# Fitting an antibody to the helical face of homeodomain-only protein

The surface this binder covers is made mostly of helices, with short stretches of loop at its edges, and it mixes charged side chains with nonpolar ones. It belongs to homeodomain-only protein from teleost fish. The binder is an antibody Fv with two chains, VH and VL.

Target sequence: MSANGNAALGVRLTEDQVKVLEENFTKVSKHPDETTLMLIAAECGLSEEQTAVWFRMRNAQWRKAEGLPAELGSVKD

Starting design: VH: EVQLVQSGPELKKPGASVKVSCKASGYTFTKYLLNWVRQAPGQGLEWMGWILPKNGKLTYADDFKGRFVFSLDTSVSTAYLQISSLKAEDTAVYYCERGRLRSNWGQGTLVTVSS VL: DIQVTQSPSSLSASVGDRVTITCITSTDENVLVNWYQQKPGKVPKLLISGTSNLKPGVPSRFSGSGSGTDFTLTISSLQPEDVATYYCLQIRGILFTFGQGTKVEIK

This is the structural model for those sequences.
Amino acid sequence: MSANGNAALGVRLTEDQVKVLEENFTKVSKHPDETTLMLIAAECGLSEEQTAVWFRMRNAQWRKAEGLPAELGSVKD
Amino acid sequence: EVQLVQSGPELKKPGASVKVSCKASGYTFTKYLLNWVRQAPGQGLEWMGWILPKNGKLTYADDFKGRFVFSLDTSVSTAYLQISSLKAEDTAVYYCERGRLRSNWGQGTLVTVSS
Amino acid sequence: DIQVTQSPSSLSASVGDRVTITCITSTDENVLVNWYQQKPGKVPKLLISGTSNLKPGVPSRFSGSGSGTDFTLTISSLQPEDVATYYCLQIRGILFTFGQGTKVEIK
């Protein structure tokens, strides 16, 4: 997922931004609530919309790797 | 160069109020989280809460709900911490800090509360 | 009341020693830990974010690890310039909590 989200996001992500996003995805929540999303966005210097798109795409990738439905939605949190 | 420049030291009596300022430069003020952190003399760091300059959304740590108010003036890229009904135990250095990813700290503002 | 406990509260070690500081978080789920260094008379400095991510410009002798409630900061070979107080910060969603700090001295 390093730079492959750039087209959908409209920006190029740095390594540090990707690390923050991945840490939150893998260790905190795959479906952050609105306030958590705002916090993650502010840490990365991204818009909330860009951050939400990143999580949507990362979830689809994770579901594909786990053999789960690719559609966005909570499987568990 | 990212800088957070805080207002100077304050000497206050119990019951008074104080307003600490934190002026940001060298980055887009509205894009990043701002934390407030307290350090009493000889003591550890205490996270007081954060504020998002983009929209004013904020959170206070439990011990700082009440007399402590965060605010902003985005037209001058400045955050404020106001403390009302000052107590001797409020004597501390107060820091503003930009986000955890880059972690830029203001120089701190000493607030001394004594009779 | 959320408690995040560091141990030891202080330590004294020789130059070249391996130093380990432990942070016990208040919960074992959905927690990240940051580590900060505060040298005497200075503002704090972020060393490690997200449990293990060494920040640019921080010497490689610093490392972080951990899971569950147990997190560690390690200085593989203590140097004179590492005299400081070290703080862990528990990050649980939107709520942050500092440990009480660990003072490191050279004996």
């Amino acid at each position: 997922m390093s730079a492959n989200g750039n087209a959908a996001l409209g920006v190029r992500l740095t390594e540090d931004q990707v690390k923050v996003l991945e840490e939150n995805f893998t260790k905190v929540s795959k479906h952050p609530d609105e306030t958590t999303l705002m916090l993650i966005a502010a840490e990365c210097g991204l818009s909330e919309e860009q951050t939400a798109v990143w999580f949507r795409m990362r979830n689809a990738q994770w579901r594909k790797a786990e053999g789960l439905p690719a559609e966005l939605g909570s499987v568990k949190d | 160069e990212v800088q957070l420049v805080q207002s100077g030291p304050e000497l206050k009596k119990p019951g008074a109020s104080v307003k600490v300022s934190c002026k940001a430069s060298g980055y887009t003020f509205t894009k990043y989280l701002l934390n407030w952190v307290r350090q009493a003399p000889g003591q550890g760091l205490e996270w007081m809460g954060w504020i998002l300059p983009k929209n004013g959304k904020l959170t206070y740590a439990d011990d700082f709900k009440g007399r402590f108010v965060f605010s902003l003036d985005t037209s001058v890229s400045t955050a404020y911490l106001q403390i009302s009904s000052l107590k001797a135990e409020d004597t501390a250095v107060y820091y503003c800090e930009r986000g955890r990813l880059r972690s830029n700290w203001g120089q701190g503002t000493l607030v001394t509360v004594s009779s | 009341d959320i408690q995040v406990t560091q141990s030891p509260s202080s330590l004294s070690a020789s130059v070249g020693d391996r130093v380990t500081i432990t942070c016990i978080t208040s919960t074992d789920e959905n927690v990240l830990v940051n580590w900060y260094q505060q040298k005497p008379g200075k503002v704090p400095k972020l060393l490690i974010s997200g449990t293990s991510n060494l920040k640019p410009g921080v010497p490689s002798r610093f490392s972080g690890s951990g899971s569950g409630t147990d997190f560690t900061l390690t200085i593989s070979s203590l140097q004179p310039e590492d005299v400081a107080t070290y703080y862990c910060l528990q990050i649980r969603g939107i709520l942050f909590t500092f440990g009480q700090g660990t003072k490191v001295e050279i004996k």

Residues are numbered sequentially along each chain, not by an antibody scheme. Binder residues carry a VH or VL label, and all others belong to the target. The structures and binding outcomes here all come from computation, and none has been measured. Each step mutates the working design, the best one so far, and is compared with it.

## The VH loops and their VL neighbours

What happens when the starting design receives VH R100→N, VL S49→I and VL N53→H? Predicted binding is reduced, and the mutations are dropped. Neither version can be placed reliably on the target, so contacts cannot explain the difference.

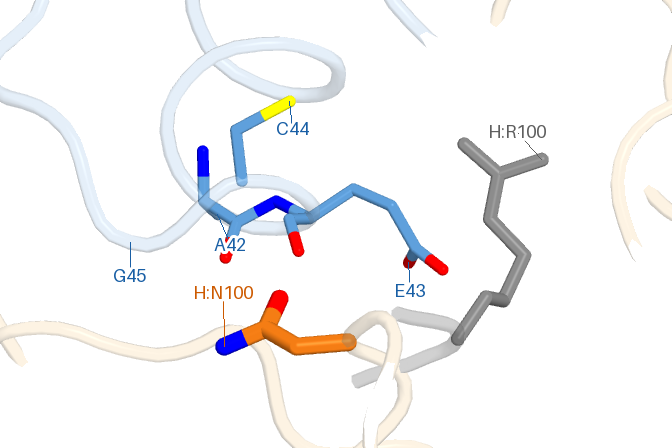
VH R100→N near target A42, E43, C44 and G45, with the old binder laid onto the new pose, the old side chain gray, the new one orange and target residues blue. Each close-up shows one of several predicted models, with close polar atoms joined by dashes; the text counts only contacts that most of the models share.

How does the design respond to VH L101→I, VL V31→I and VL S52→D? Predicted binding is improved, and all three enter the working design. The model now settles on a binding position. VH I101, in CDR-H3, rests against target V20 and E43, while VL D52, in CDR-L2, forms a salt bridge with K27. VL I31 makes no consistent contact. The nonpolar fit and the charge pair may both help, but their shares cannot be separated.

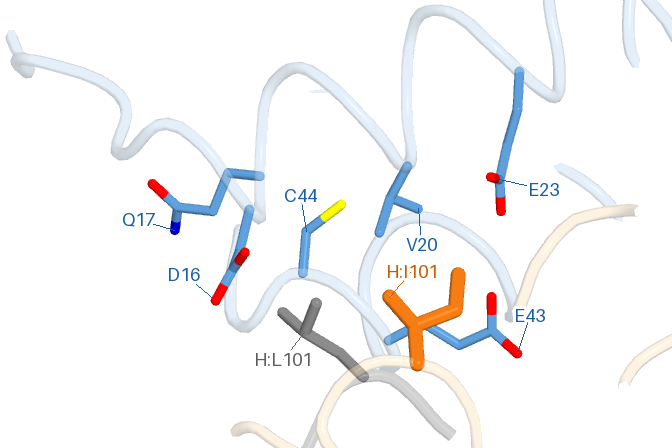
VH L101→I among target D16, Q17, V20, E23, E43 and C44.

Does moving a single methyl branch, with VH L52→I, matter? It does: predicted binding is improved, and the isoleucine stays. Leucine at this CDR-H2 position touches target M38, whereas isoleucine reaches A42 as well. VH L33 also comes to rest on A42, and VH I101 on C44. Branching closer to the backbone seems to seat the loops more snugly on this nonpolar patch.

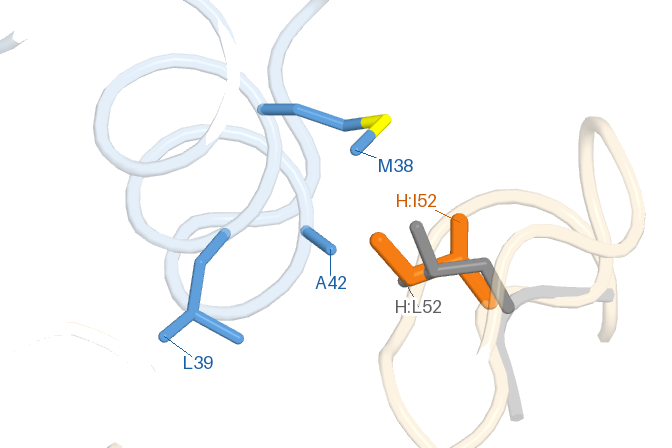
VH L52→I beside target M38, L39 and A42.

What about an acid in CDR-H1, through VH Y32→D? Predicted binding is reduced, so the tyrosine remains. It lies against target G45, while the aspartate instead makes a backbone hydrogen bond with A42. Next door, VH L33 loses both its own backbone bond and its packing with A42, and VH I101 leaves D16. A new hydrogen bond from VH R102 to the E43 backbone apparently does not compensate.

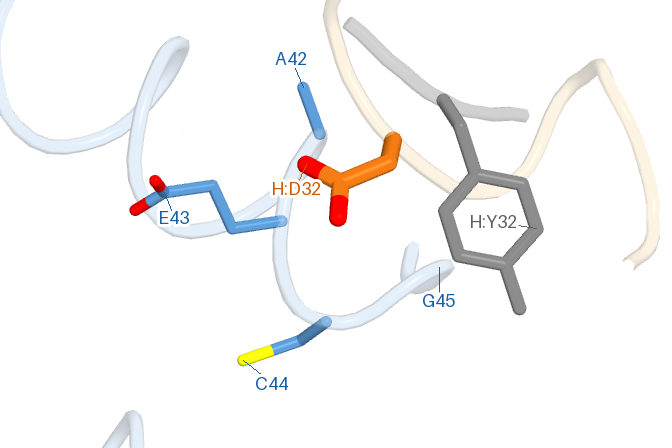
VH Y32→D near target A42, E43, C44 and G45.

## The VL loops along the charged helix

Where do VL N30→A and VL N53→D take us? Predicted binding is essentially unchanged, and neither is adopted. VL A30 touches target V28 as the asparagine does. VL D53 trades a hydrogen bond to E23 for packing and a salt bridge with K19, and VH Y32 picks up C44. The new acid also sits near the negative E23, so attraction and repulsion may roughly cancel.

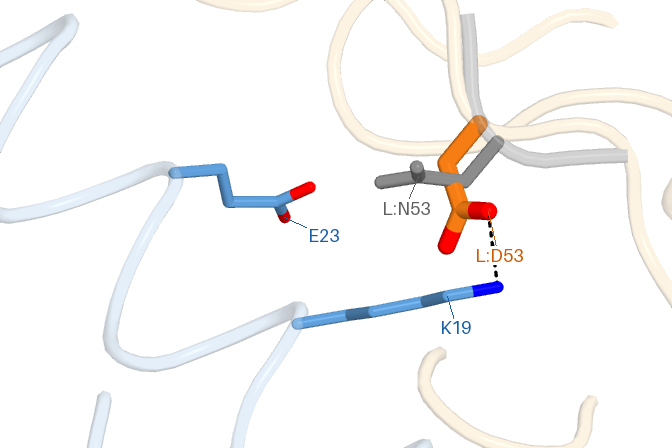
VL N53→D with target K19 and E23.

What follows from VH K31→R, VL L32→Y and VL K55→H? Predicted binding is sharply reduced, and the set is discarded. In the working design, VL L32 of CDR-L1 nestles against target E23, K27 and V28, while the two lysines only graze the target. The variant has no dependable placement. Crowding by the larger tyrosine is plausible, though this step cannot establish it.

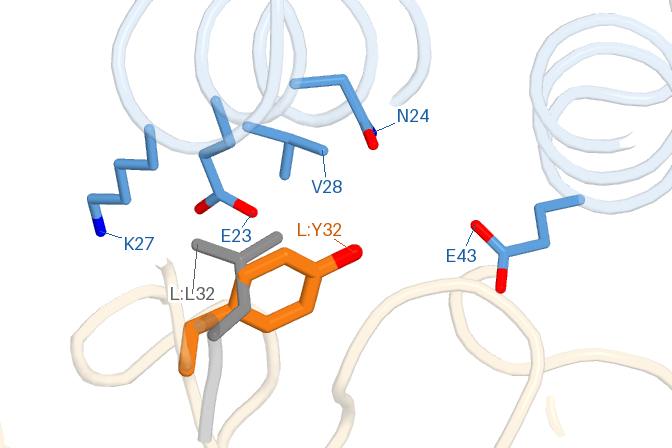
VL L32→Y near target E23, N24, K27, V28 and E43.

Suppose one glycine is added and another replaced: what do VL N30→G and VL G50→Y do? Predicted binding is improved, and both are carried forward. VL G30 only skims K27 and V28, where the asparagine leans on V28. At VL 50, glycine's backbone hydrogen bond to K27 gives way to a ring that lies across K19, V20, E23 and E43 and hydrogen-bonds to E43.

The surroundings adjust as well. VL D52 switches its salt bridge from K27 to K19, VL N53 releases E23, and VH W50 and VH K57 both reach T35. Tyrosine, a broad ring with a polar tip, suits such a mixed surface and is the likelier contributor, although it is not tested alone.

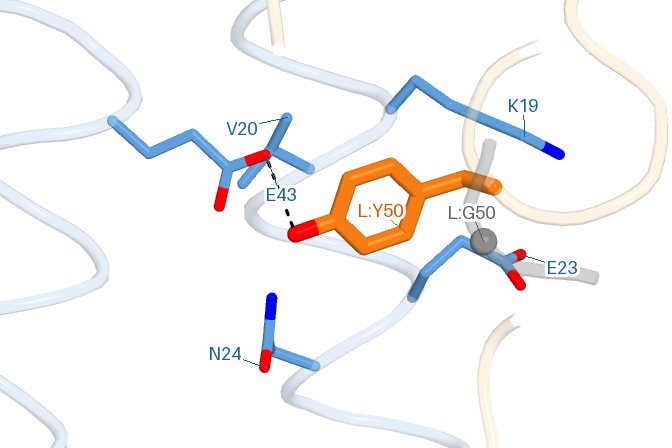
VL G50→Y with target K19, V20, E23, N24 and E43.

## Charged and polar contacts across both chains

How does CDR-H3 take VH R100→E together with VH I101→Y? Predicted binding is greatly reduced, and the working design stands. The arginine lies along target E43 and forms a salt bridge with it, whereas the glutamate hardly meets it, as expected of like charges. The tyrosine keeps isoleucine's contacts with D16, Q17 and V20 but loses E43 and C44. Either mutation could be costly.

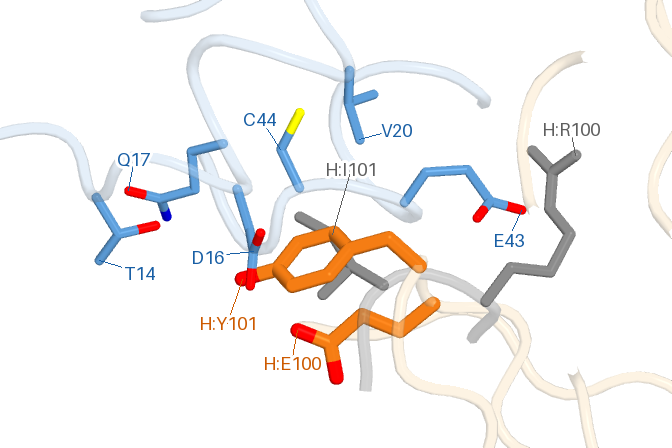
VH R100→E and VH I101→Y among target T14, D16, Q17, V20, E43 and C44.

What does a lone charge reversal, VL D52→K, bring? Predicted binding is reduced, so the aspartate is retained. Its salt bridge with target K19 disappears, and the lysine merely brushes E23. VL Y50 also loses K19, VH W50 loses T35 and VH I101 loses C44. This suggests that the charge pair helps hold the wider interface in register.

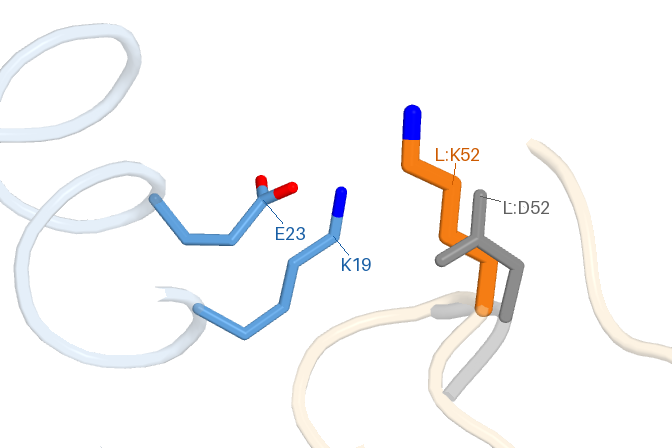
VL D52→K beside target K19 and E23.

And if VL Y50→N is paired with VL I94→K? Predicted binding is reduced by a wide margin, and neither is kept. The asparagine bonds with target D16 and K19 but gives up the ring's contacts with V20, E23 and E43. In CDR-L3, the isoleucine sits on T35 and L39, while the lysine scarcely reaches L39. VL L32 moves from K27 and V28 to K19, and VL S49 gains a hydrogen bond to D16. VL appears to slide along the helix once these large, mostly nonpolar side chains are gone.

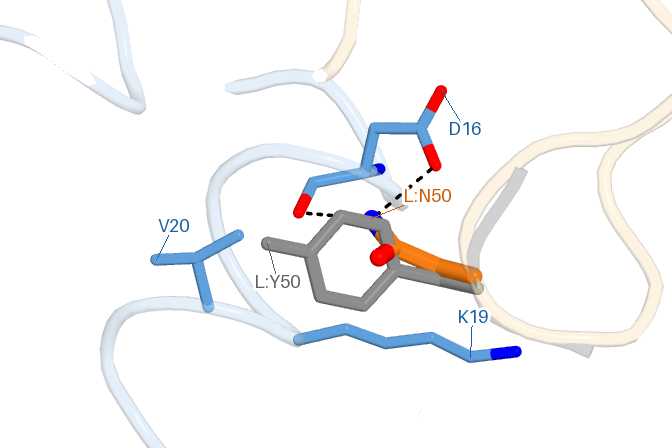
VL Y50→N near target D16, K19 and V20, with the old binder laid onto the new pose.

What comes of VH Y32→H with VL N53→R? Predicted binding is strongly reduced, and both are set aside. Histidine makes only glancing contact around target G45, where tyrosine rests. Arginine loses the asparagine's hydrogen bond to D16 and most of its contact with K19, perhaps through repulsion between positive charges. The salt bridge from VL K55 to D16 also breaks. Neither mutation can be singled out as the cause.

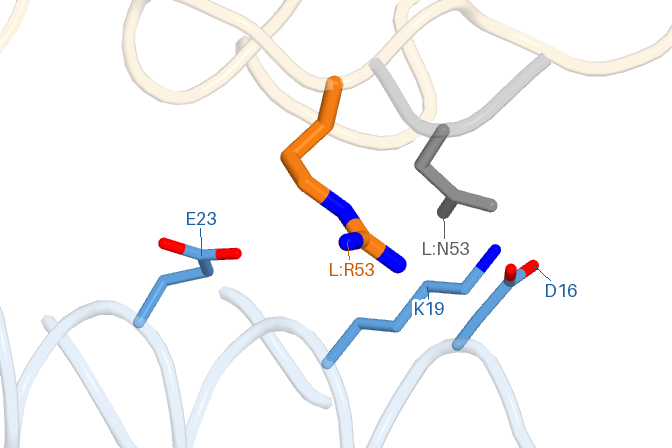
VL N53→R with target D16, K19 and E23.

How do two conservative mutations, VH K57→R and VL T51→S, fare? Predicted binding is reduced, leaving the working design as it is. The lysine spans target T35 and M38, but the arginine holds only M38. Serine loses threonine's faint contact with K27. VH W50 shifts from T35 to M38, VL Y50 exchanges K19 for a hydrogen bond to N24, and VL N53 lets go of D16. Uncovering T35 may be part of the cost.

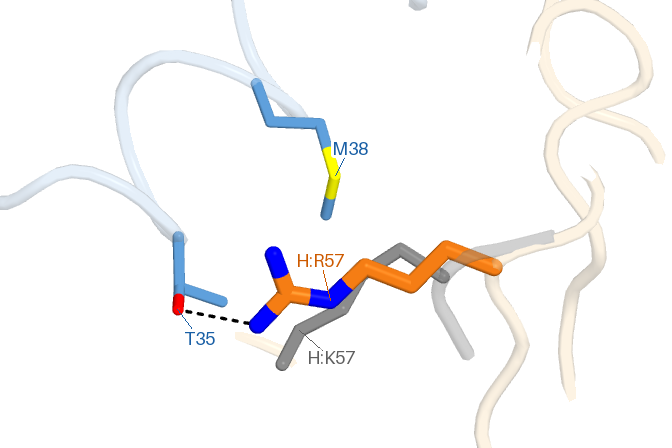
VH K57→R beside target T35 and M38.

What is the effect of VL N53→S combined with VL I91→K? Predicted binding is improved, and the pair joins the working design. Serine gives up the hydrogen bond to target D16 and only grazes D16 and K19. In CDR-L3, where VL I91 has no stable contact, lysine reaches out to form a salt bridge with E43 and a hydrogen bond with N24. VL Y50 now bonds to N24 too. These new polar links probably outweigh what is lost at VL 53.

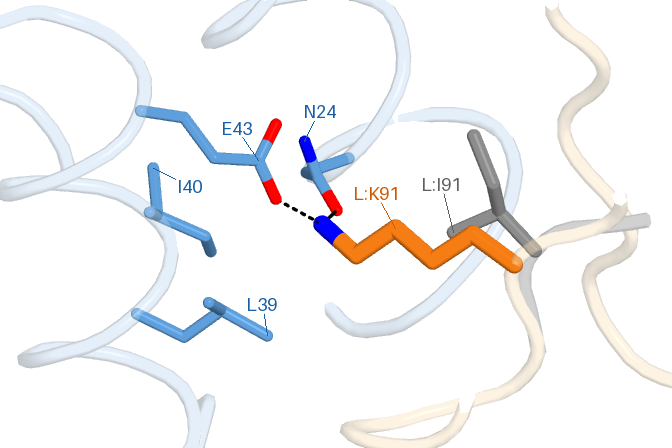
VL I91→K among target N24, L39, I40 and E43.

## The VH loops around target A42 and E43

What happens with VH Y32→R, VH L33→N and VH I52→V together? Predicted binding is heavily reduced, and none is taken up. In the working design, VH Y32 covers target C44 and G45, VH L33 meets L39 and A42, and VH I52 meets M38 and A42. The variant cannot be placed with confidence. Making these side chains more polar or smaller presumably spoils their match to a nonpolar patch.

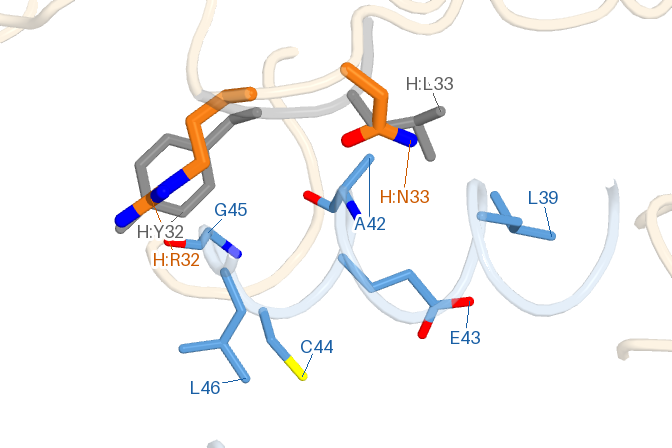
VH Y32→R and VH L33→N near target L39, A42, E43, C44, G45 and L46, with the variant laid onto the earlier design's pose.

How does an aromatic ring do on its own, as VH I101→F? Predicted binding is reduced, and isoleucine keeps its place. Phenylalanine retains target D16 and V20 and adds K19, but loses Q17 and C44. Neighbouring VH R100 also stops packing against E43. Since both side chains are hydrophobic, shape is the likely distinction.

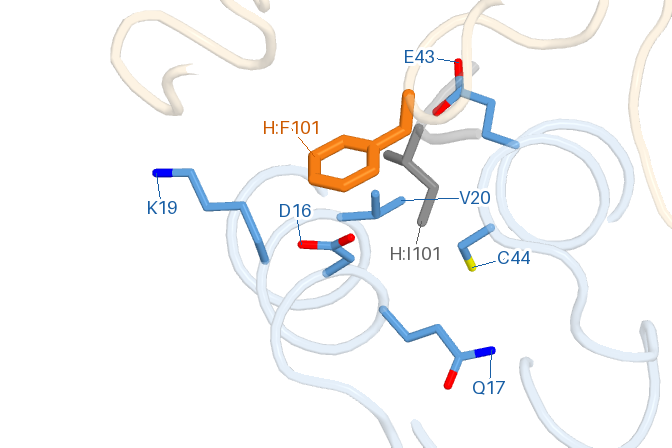
VH I101→F among target D16, Q17, K19, V20, E43 and C44.

What if VH I52→L restores the original leucine alongside VH R100→K? Predicted binding is reduced, so both are dropped. Leucine holds target M38 but loses A42, mirroring the earlier single mutation. Lysine still lies against E43 but lacks arginine's salt bridge, suggesting that the reach and geometry of the charge matter here.

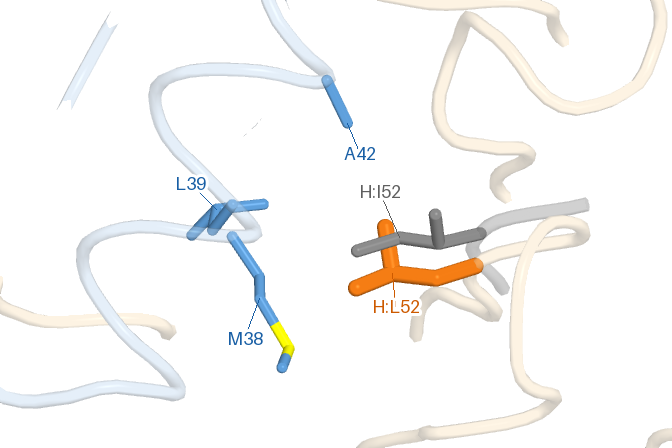
VH I52→L beside target M38, L39 and A42.

Where does VH Y32→L with VH R100→Y lead? Predicted binding is markedly reduced, and the pair is rejected. Leucine touches target E43 in place of C44 and G45. The new tyrosine lies on L39 and E43, and both it and VH I101 bond to E43 through their backbones, but the salt bridge is gone. VH W50 and VH K57 also leave T35, and VH I101 leaves D16. The added hydrogen bonds seem a poor exchange for these losses.

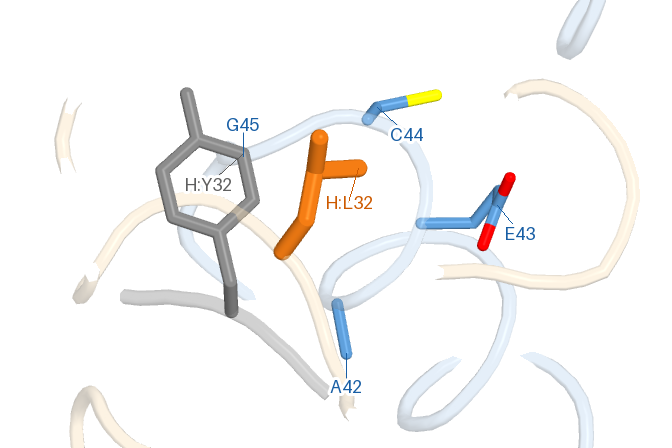
VH Y32→L near target A42, E43, C44 and G45.

## The whole interface

The best design carries VH L52→I and L101→I, together with VL N30→G, V31→I, G50→Y, S52→D, N53→S and I91→K. Its predicted binding is greatly improved over the start, and its interface is modelled with confidence.

Final design: VH: EVQLVQSGPELKKPGASVKVSCKASGYTFTKYLLNWVRQAPGQGLEWMGWIIPKNGKLTYADDFKGRFVFSLDTSVSTAYLQISSLKAEDTAVYYCERGRIRSNWGQGTLVTVSS VL: DIQVTQSPSSLSASVGDRVTITCITSTDEGILVNWYQQKPGKVPKLLISYTDSLKPGVPSRFSGSGSGTDFTLTISSLQPEDVATYYCLQKRGILFTFGQGTKVEIK

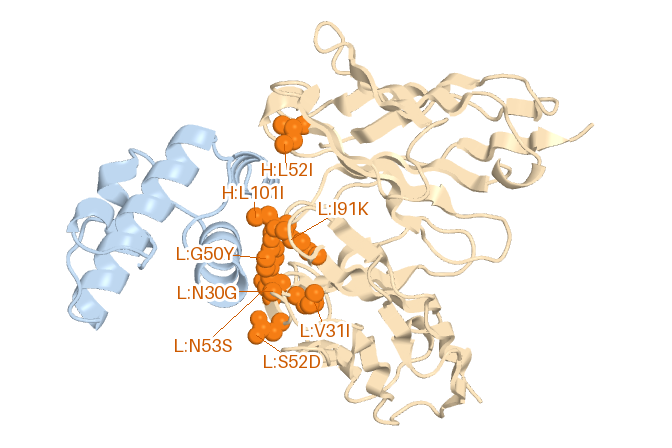
The final complex, with the target pale blue, the binder pale orange and side chains that differ from the start as orange spheres.

So what does this target want from a binder? Over T35, M38, L39 and A42, the predictions favor nonpolar cover, supplied by VH L33, W50 and I52 and by VL I94 and F96, with VH K57 alongside. VH L33 adds a backbone hydrogen bond to A42, and the ring of VH Y32 covers C44 and G45. Single mutations favor isoleucine over leucine at VH 52, and over phenylalanine at VH 101, which spans D16, Q17, V20 and C44.

Around target E43, the predictions favor long basic side chains, VH R100 and VL K91, together with VL Y50, which bonds to both E43 and N24. The support for these comes from combined mutations. Along the charged helix, they favor an acid at VL 52 facing K19, in an arrangement where VL K55 pairs with D16 and VL L32 covers K27 and V28.

They argue against placing like charges opposite K19 or E43, putting polar side chains over the nonpolar patch, using an aromatic ring at VH 101, and replacing VH Y32 or VH R100. Even a conservative swap can lower predicted binding when it changes the reach or branching of a side chain.